Student: The target is an FHA domain-containing protein from Comamonadaceae: MDYEKTMLFKPGMALPKIANSRPAPLTPAAPLQADVKVLSGAAAGRQVSLVKVVTTIGKPGVAVASITKRHHGFVLAHVEGDEKPVLNGESITDVPVTLKDGDRIEVVGTTMLFIQR

The starting design is an antibody Fv: VH: DVQLQESGPSLVKPSQTLSLTCSVTGDSIRSNYWSWIRKFPGNRLEYMGYVYNAENIFYNPSLKSRISITRDTSKNQYYLDLNSVTTEDTATYYCANQISGYWGQGTLVTVSA VL: DIVLTQSPATLSVTPGNSVSLSCRASQSIYSQLHWYQQKSHESPRLLIKYADRLHSGIPSRFSGSGSGTDFTLSINSVETEDFGMYFCQQLFSHPYTFGGGTKLEIK

The predicted pose of the binder on its target:
């Protein structure tokens, strides 16, 4: 199964805009950088950079999850299928969850580690 | 309640195949990581491998040419086969799911002439 | 293979006192570490998942901390049923290796 990437990806900006005044010079937000490392199956050991805005994980027609790059972090969500993603041993709900460094994700028997730099 | 129970011989001769069964009750084995782990005399634990399904199996490289882990989902059982055993394979063997924290009670297998 | 080094090998403690057990990994394993208790003639009992998550049904006097390479299991106010062996296991890279154990014994 291949994970598809999209081109709607934007670098993160950390600072709020000050209304109705000339903005102060913004300190550029550090680019959000993250990888997933595969821990199980034939692809175990592979590490993939999350460079697109949306990265999909899973098997189309069976179960699919997404990792979405936002300005403030990376968000895991259920997309498709009867089985929801398992985060650190517990199935998530229909509510997207912000990932943190070291989170363990399982989608249809593929176990991955989320690594945020 | 999930329970795991090992069964098989307690004595195996060198050069033979050690074959163990793990019977699982209270949950289906179709969709999780089902492992074999052994504990040698002297309290050293060794992770032997797991089966998830036919496309998602792991064997410890130290055992790779000798180990096979298979399953029968209709019987809700999974199996360990360890070929060409020596006395160094004497250990207590556990079936386990470490993600869920379930372990069998363990079965001592002695390899002796 | 990732080596887990547990120290001390034996820890003697009077019931009621608190202790800490160390597990150190030969490389970063993030938070991918479980802690187990094993008493004589029993199966391992999962205490702590993923470095700091208390397993269901385990007393709150047990806690875990650490990430990367240095991990600690803490037992606040040790009780007599806590004596036995303690093992750490890494779940970052196969094979999912174990530490050599720490024996917790009565002083």
């Amino acid at each position: 199964m291949d994970y598809e990437k999209t081109m709607l990806f934007k670098p993160g900006m950390a600072l709020p805009k000050i209304a109705n005044s000339r903005p102060a010079p913004l300190t550029p937000a550090a680019p959000l950088q993250a990888d997933v490392k595969v821990l199980s199956g034939a692809a175990a050991g592979r590490q993939v950079s999350l460079v697109k805005v949306v990265t999909t994980i899973g098997k189309p027609g069976v179960a699919v999850a997404s990792i979405t790059k936002r300005h403030h972090g990376f968000v895991l969500a259920h997309v498709e299928g009867d089985e929801k993603p398992v985060l650190n041993g517990e199935s998530i709900t229909d509510v997207p969850v912000t990932l943190k460094d070291g989170d363990r994700i399982e989608v249809v028997g593929t176990t991955m580690l989320f690594i945020q730099r | 309640d999930v329970q795991l129970q090992e069964s098989g011989p307690s004595l195996v001769k060198p050069s033979q195949t050690l074959s163990l069964t793990c019977s699982v009750t209270g949950d289906s084995i179709r969709s999780n990581y089902w492992s074999w782990i052994r504990k040698f005399p002297g309290n050293r634990l060794e992770y032997m491998g797991y089966v998830y399904n036919a496309e998602n199996i792991f064997y410890n490289p130290s055992l790779k040419s000798r180990i096979s882990i298979t399953r029968d989902t209709s019987k809700n059982q999974y199996y360990l086969d360890l070929n060409s055993v020596t006395t160094e394979d004497t250990a207590t063997y556990y079936c386990a799911n470490q993600i869920s924290g379930y372990w069998g009670q363990g079965t001592l297998v002695t390899v002796s002439a | 293979d990732i080596v887990l080094t547990q120290s001390p090998a034996t820890l003697s403690v009077t019931p009621g006192n608190s202790v800490s057990l160390s597990c150190r990994a030969s490389q970063s394993i993030y938070s991918q570490l479980h802690w187990y208790q094993q008493k004589s003639h029993e199966s391992p009992r999962l205490l702590i998942k993923y470095a700091d998550r208390l397993h269901s049904g385990i007393p709150s006097r047990f806690s875990g901390s650490g990430s990367g390479t240095d991990f600690t299991l803490s037992i606040n106010s040790v009780e007599t049923e806590d004596f036995g062996m303690y093992f750490c296991q890494q779940l970052f890279s196969h094979p999912y290796t174990f530490g050599g154990g720490t024996k917790l014994e009565i002083k």

How does it sit?

Tutor: Heavy Y33, Y52 and N56 gather around the target's G109 loop. Light Y30, Q32 and F92 cover target L113 on a strand, while light Q32, light Y96 and the backbone of light L91 hydrogen-bond to target R104. Numbering runs sequentially along each chain. All structures and binding changes here are computed predictions, not laboratory measurements. Each round mutates the best design so far, the parent.

Student: What does heavy Y33A + light Q32V do?

Tutor: It is predicted to diminish binding greatly. Heavy Y33 hydrogen-bonds to target S40, T111 and the G109 backbone, and light Q32 to target R104 and the G102 backbone. Neither new side chain can make such bonds, which probably matters, though the variant cannot be placed reliably.

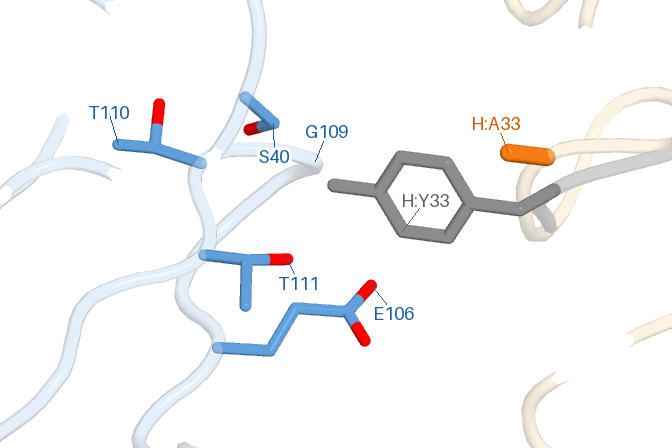
Heavy Y33A is overlaid on the parent's pose near target S40, G109 and T111, with the old side chain gray, the new one orange and target residues blue. Here and below, any dashes link polar atoms that lie close in one sampled model; a bond that most other predictions lack is treated as absent in the text.

Student: And heavy G101F + light S31N?

Tutor: Predicted affinity rises, and this becomes the parent. Neither old residue has a steady contact. Now heavy F101 lies against target G89, and light N31 hydrogen-bonds to the target G102 backbone. Glycines leave their backbone accessible, which may suit both newcomers. The pose also shifts: heavy Y52 gains a bond to target E83, while heavy Y33 loses its bond to target S40.

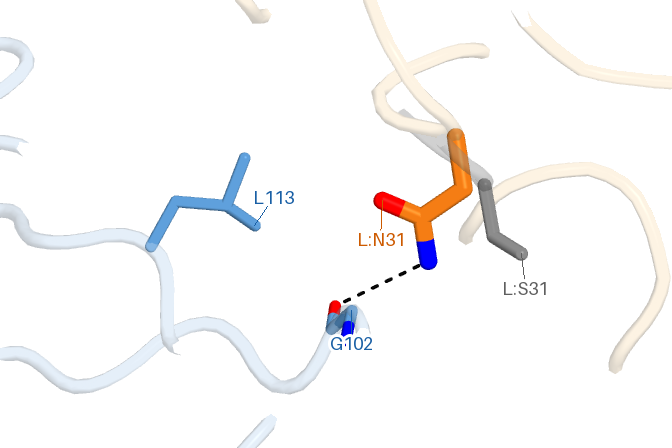
Light S31N is shown with target G102 and L113.

Student: What about heavy Q98R + light Q32L?

Tutor: That comes out far behind in the prediction. In the parent, heavy Q98 bonds to the target G89 backbone and light Q32 to target R104. Leucine cannot keep the latter bond, and arginine may be repelled by target R104, but there is no dependable pose to check.

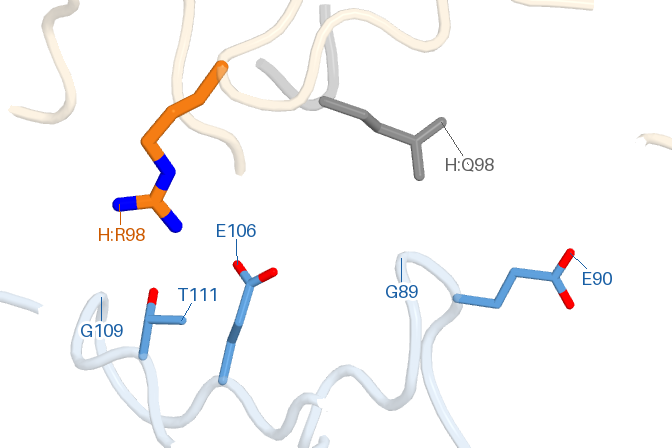
Heavy Q98R is overlaid on the parent's pose near target G89, E106 and T111.

Student: How does heavy F101Q + light N31S fare?

Tutor: It is predicted to bind much more weakly. Heavy Q101 loses the ring's contact with target G89, and the shorter light S31 no longer holds target G102. Both recently gained contacts vanish together, so their shares cannot be separated.

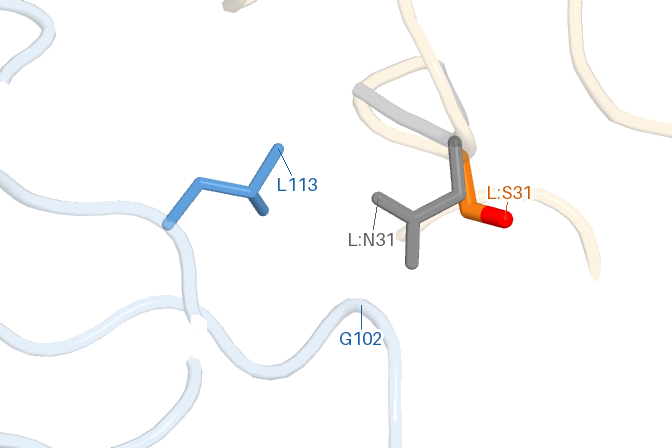
Light N31S appears beside target G102 and L113.

Student: What happens with heavy Q98Y + light N31D?

Tutor: Predicted affinity falls steeply. Both original amides bond to target backbone, at G89 and G102 respectively. Tyrosine may be too bulky, and aspartate cannot donate a hydrogen bond as asparagine does. With the variant's placement uncertain, these remain inferences.

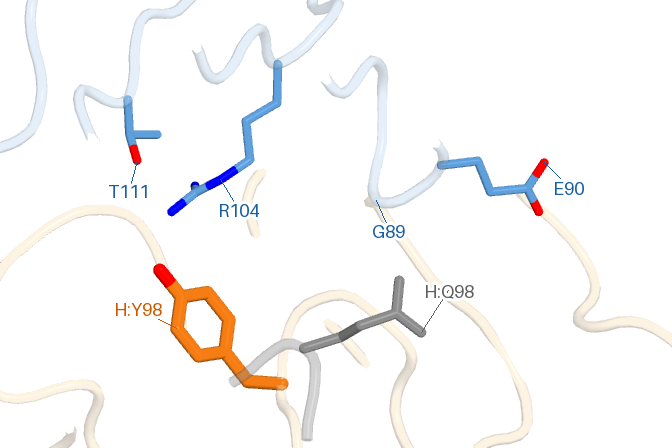
Heavy Q98Y is laid onto the parent's pose near target G89, R104 and T111.

Student: And heavy Y33K + light Y50F?

Tutor: The pair is predicted to boost binding and is carried forward. Heavy K33 keeps the tyrosine's contacts with target G109, adding a salt bridge to target E106 and a hydrogen bond to T111. Light F50 rests against target N88 and R104 just as tyrosine does. The new contacts point to the lysine, though this round does not isolate it.

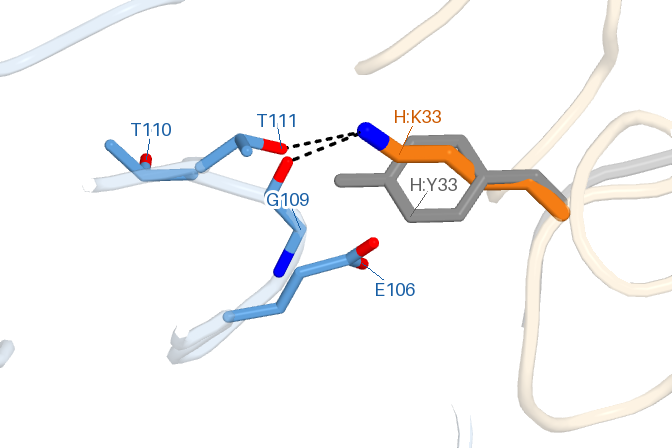
Heavy Y33K is shown with target E106, G109 and T111.

Student: What does light F50Y + light L91V give?

Tutor: It comes out behind in the prediction. Light Y50 touches the same target residues as phenylalanine. Light V91 keeps the backbone bond to target R104 and also leans against it, while heavy I99 gains contact with target G89 and E106. These contacts do not explain the decline.

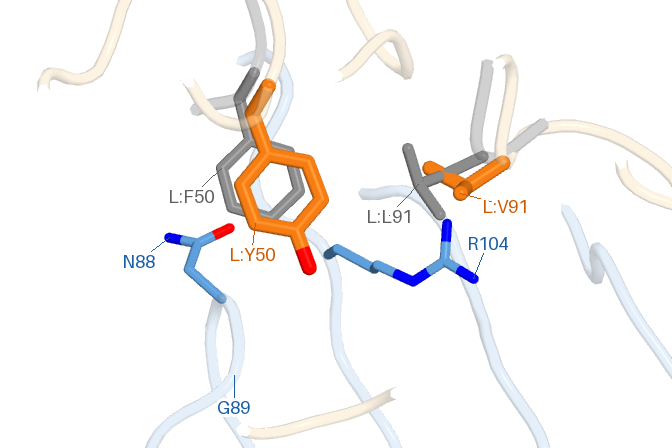
Light F50Y and L91V appear with target N88, G89 and R104.

Student: How about heavy N32A + light Y30R?

Tutor: Predicted affinity falls sharply, and no reliable pose emerges. Heavy N32 only grazes target V86, but light Y30 covers target L113 and I115. Putting a charge in place of a ring on that hydrophobic patch is a plausible cause.

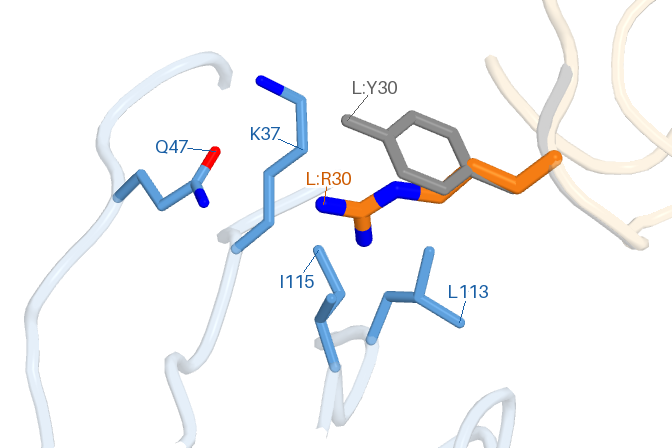
Light Y30R is overlaid on the parent's pose near target K37, L113 and I115.

Student: And heavy K33Y + light L91Q?

Tutor: This variant is predicted to bind more weakly. Heavy Y33 still meets target G109 but lacks the lysine's links to target E106 and T111. Light Q91 preserves the bond to target R104, which uses the binder's backbone. Contacts gained elsewhere apparently fail to compensate, consistent with lysine being the better fit.

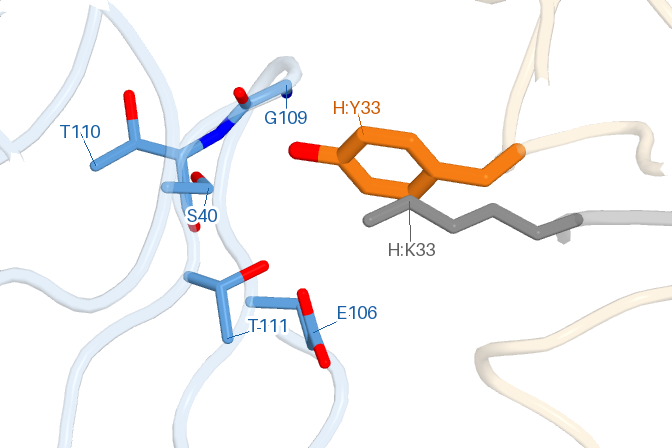
Heavy K33Y is shown with target E106, G109 and T111.

Student: What comes of heavy Y52Q + heavy F101A?

Tutor: It is predicted to diminish binding severely. Heavy Y52 bonds to target E83 and lies over V108 and G109, while heavy F101 covers target G89. Removing both rings probably sacrifices close surface contact, although the variant's own arrangement is unresolved.

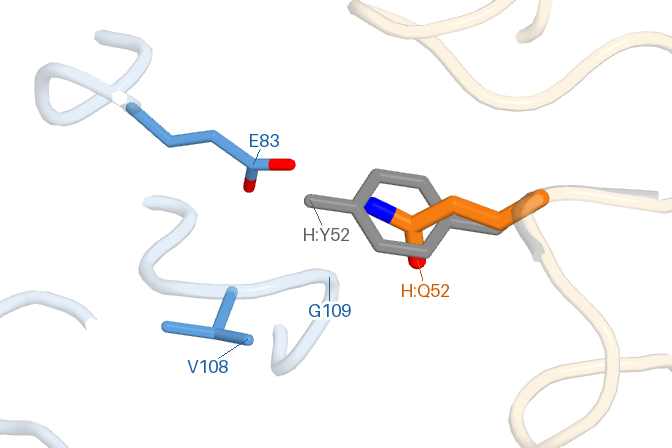
Heavy Y52Q is laid onto the parent's pose near target E83, V108 and G109.

Student: What about heavy N32R + heavy I99N?

Tutor: It comes out ahead in the prediction and becomes the parent. Where heavy N32 merely brushes target V86, the longer arginine reaches the target G89 backbone with a hydrogen bond. Heavy N99 bonds to target R104, replacing an isoleucine with no steady contact. Heavy S31 also settles against target E83. Either mutation could be responsible.

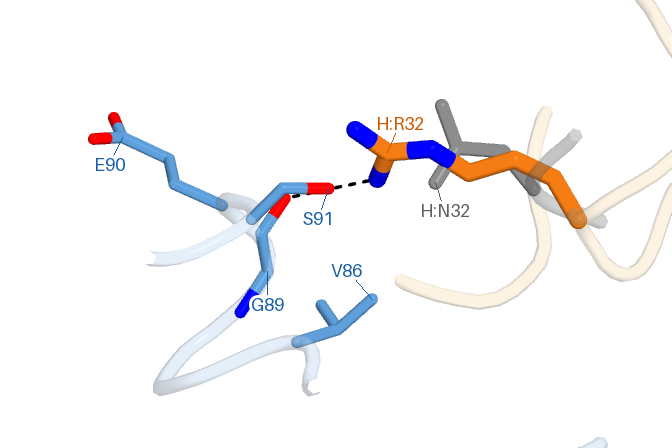
Heavy N32R appears with target V86, G89 and S91.

Student: And light Q32F + light F50S?

Tutor: Predicted affinity falls a long way, with no trustworthy placement. Both parent residues engage target R104, light Q32 through a hydrogen bond and light F50 through its ring. Phenylalanine cannot supply that bond and serine offers little surface, so the arginine probably loses both partners.

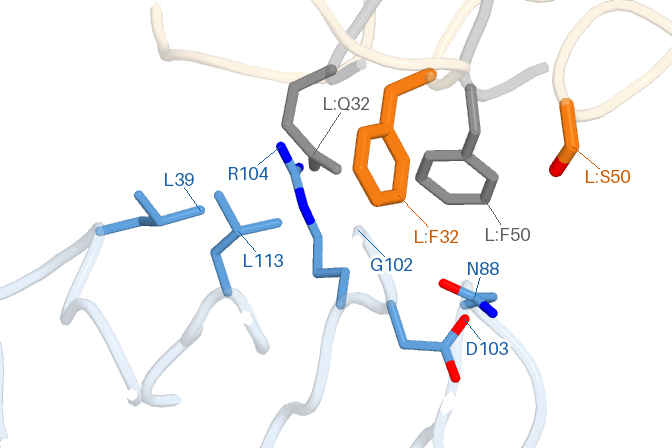
Light Q32F and F50S are shown with target N88, R104 and L113.

Student: How does heavy N99R + light F50M do?

Tutor: It is predicted to bind far more weakly. Arginine brings positive charge where heavy N99 bonds to target R104, and methionine replaces the flat ring against target N88 and R104. Repulsion and poorer fit are reasonable guesses, but the pose is too uncertain to confirm them.

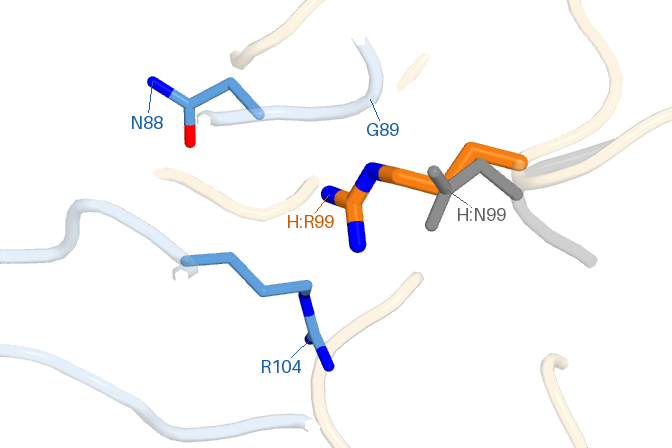
Heavy N99R appears with target N88, G89 and R104.

Student: What does heavy S31K + heavy R32Q do?

Tutor: Predicted binding is essentially unchanged, and the parent stays. Heavy K31 touches target E83 as serine does, without forming a salt bridge. Heavy Q32 loses the bond to target G89. Either that bond is worth little here or the lysine offsets its loss.

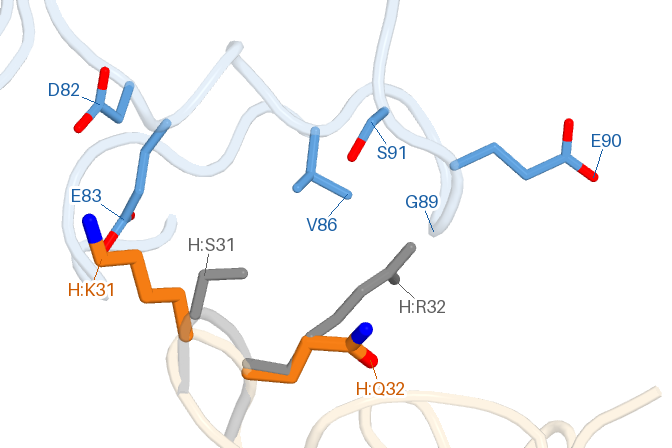
Heavy S31K and R32Q are shown with target E83, V86 and G89.

Student: And heavy Q98E + light H94E?

Tutor: This design is predicted to bind more tightly and takes over as parent. Heavy Q98 by now only skims target R104, E106 and T111, whereas the similarly sized glutamate forms a salt bridge with target R104. Light E94 meets target S40, where histidine has no steady contact. Together they seem to outweigh the like charges of heavy E98 and target E106 sitting close.

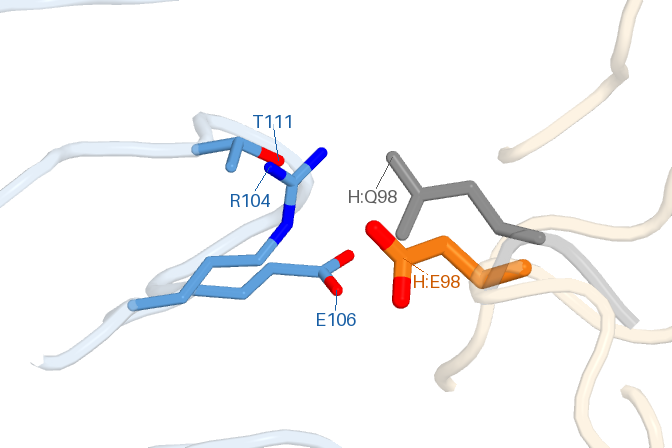
Heavy Q98E appears with target R104, E106 and T111.

Student: What happens with heavy R32N + heavy K33A?

Tutor: It lands far behind in the prediction. In this parent, heavy R32 touches target V86 and bonds to G89 and S91, while heavy K33 bonds to target S40, T111 and G109. The shorter replacements make only glancing contact, suggesting that reach matters. Heavy N99 also loses its bond to target R104.

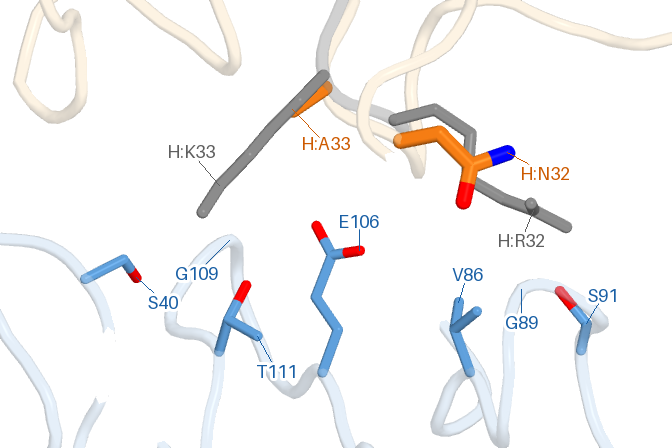
Heavy R32N and K33A are shown with target S40, V86, G89, E106 and G109.

Student: How about heavy K33A + light Q32E?

Tutor: The pair is predicted to diminish binding drastically, leaving the pose undetermined. Alanine removes the lysine's hydrogen bonds. Glutamate might attract target R104, but it cannot donate a bond to the target G102 backbone as glutamine can. Since heavy K33A accompanies it, its own effect is unknown.

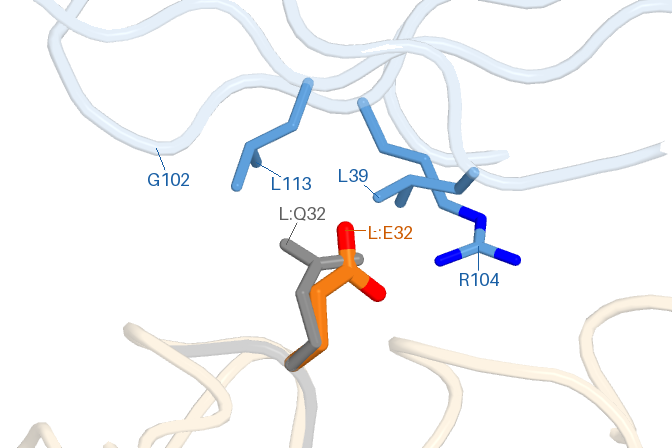
Light Q32E is overlaid on the parent's pose near target G102, R104 and L113.

Student: And heavy R32N + light N31S?

Tutor: Predicted affinity falls, so the parent stands. Heavy N32 gives up the bonds to target G89 and S91, and light S31 the bond to target G102. The drop is milder than with heavy R32N + heavy K33A, suggesting that in this background heavy K33A costs more than light N31S.

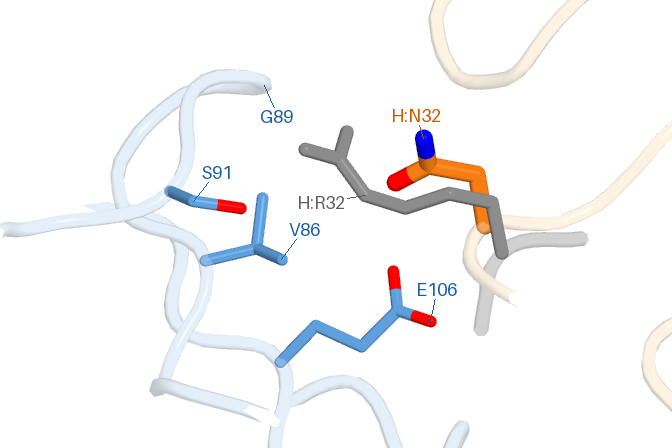
Heavy R32N appears with target V86, G89, S91 and E106.

Student: Which design is best overall?

Tutor: The parent formed by heavy Q98E + light H94E, which is predicted to bind far more tightly than the start, with a confidently modelled interface. Altogether it carries heavy N32R + Y33K + Q98E + I99N + G101F and light S31N + Y50F + H94E.

Its sequence is: VH: DVQLQESGPSLVKPSQTLSLTCSVTGDSIRSRKWSWIRKFPGNRLEYMGYVYNAENIFYNPSLKSRISITRDTSKNQYYLDLNSVTTEDTATYYCANENSFYWGQGTLVTVSA VL: DIVLTQSPATLSVTPGNSVSLSCRASQSIYNQLHWYQQKSHESPRLLIKFADRLHSGIPSRFSGSGSGTDFTLSINSVETEDFGMYFCQQLFSEPYTFGGGTKLEIK

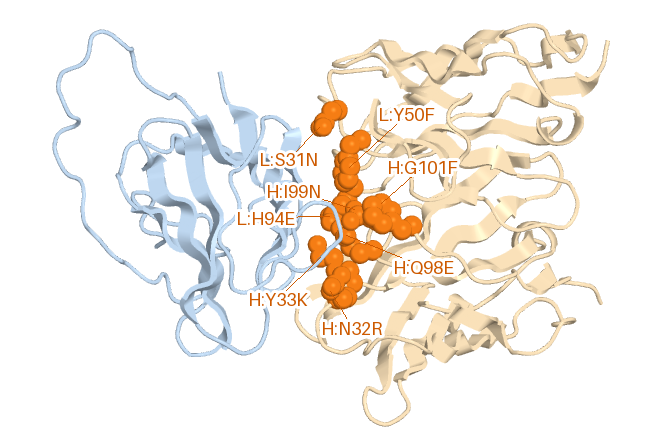
The whole final complex shows the target in pale blue and the binder in pale orange, with side chains that differ from the start as orange spheres.

Student: So what does this target want from a binder?

Tutor: Mutations come in pairs here, so individual preferences are inferred. The predictions favor surrounding target R104 with complementary partners: an acid at heavy 98, amides at heavy 99 and light 32, and an aromatic ring at light 50. Beside target E106 and the G109 loop, they favor a long, positive hydrogen-bond donor, lysine at heavy 33, supported by heavy Y52 and N56.

They also favor rings on hydrophobic or open surfaces, with light Y30 and F92 over target L113 and heavy F101 against target G89. Accessible target backbone suits donors that can reach it, light N31 at target G102 and heavy R32 at target G89, although heavy Q32 does about as well alongside heavy K31.

The changes to avoid, judging by the pairs that fall behind, are arginine at heavy 98, heavy 99 or light 30, tyrosine at heavy 98, alanine at heavy 33, hydrophobic replacements for light Q32, and removal of the rings at heavy 52, heavy 101 or light 50.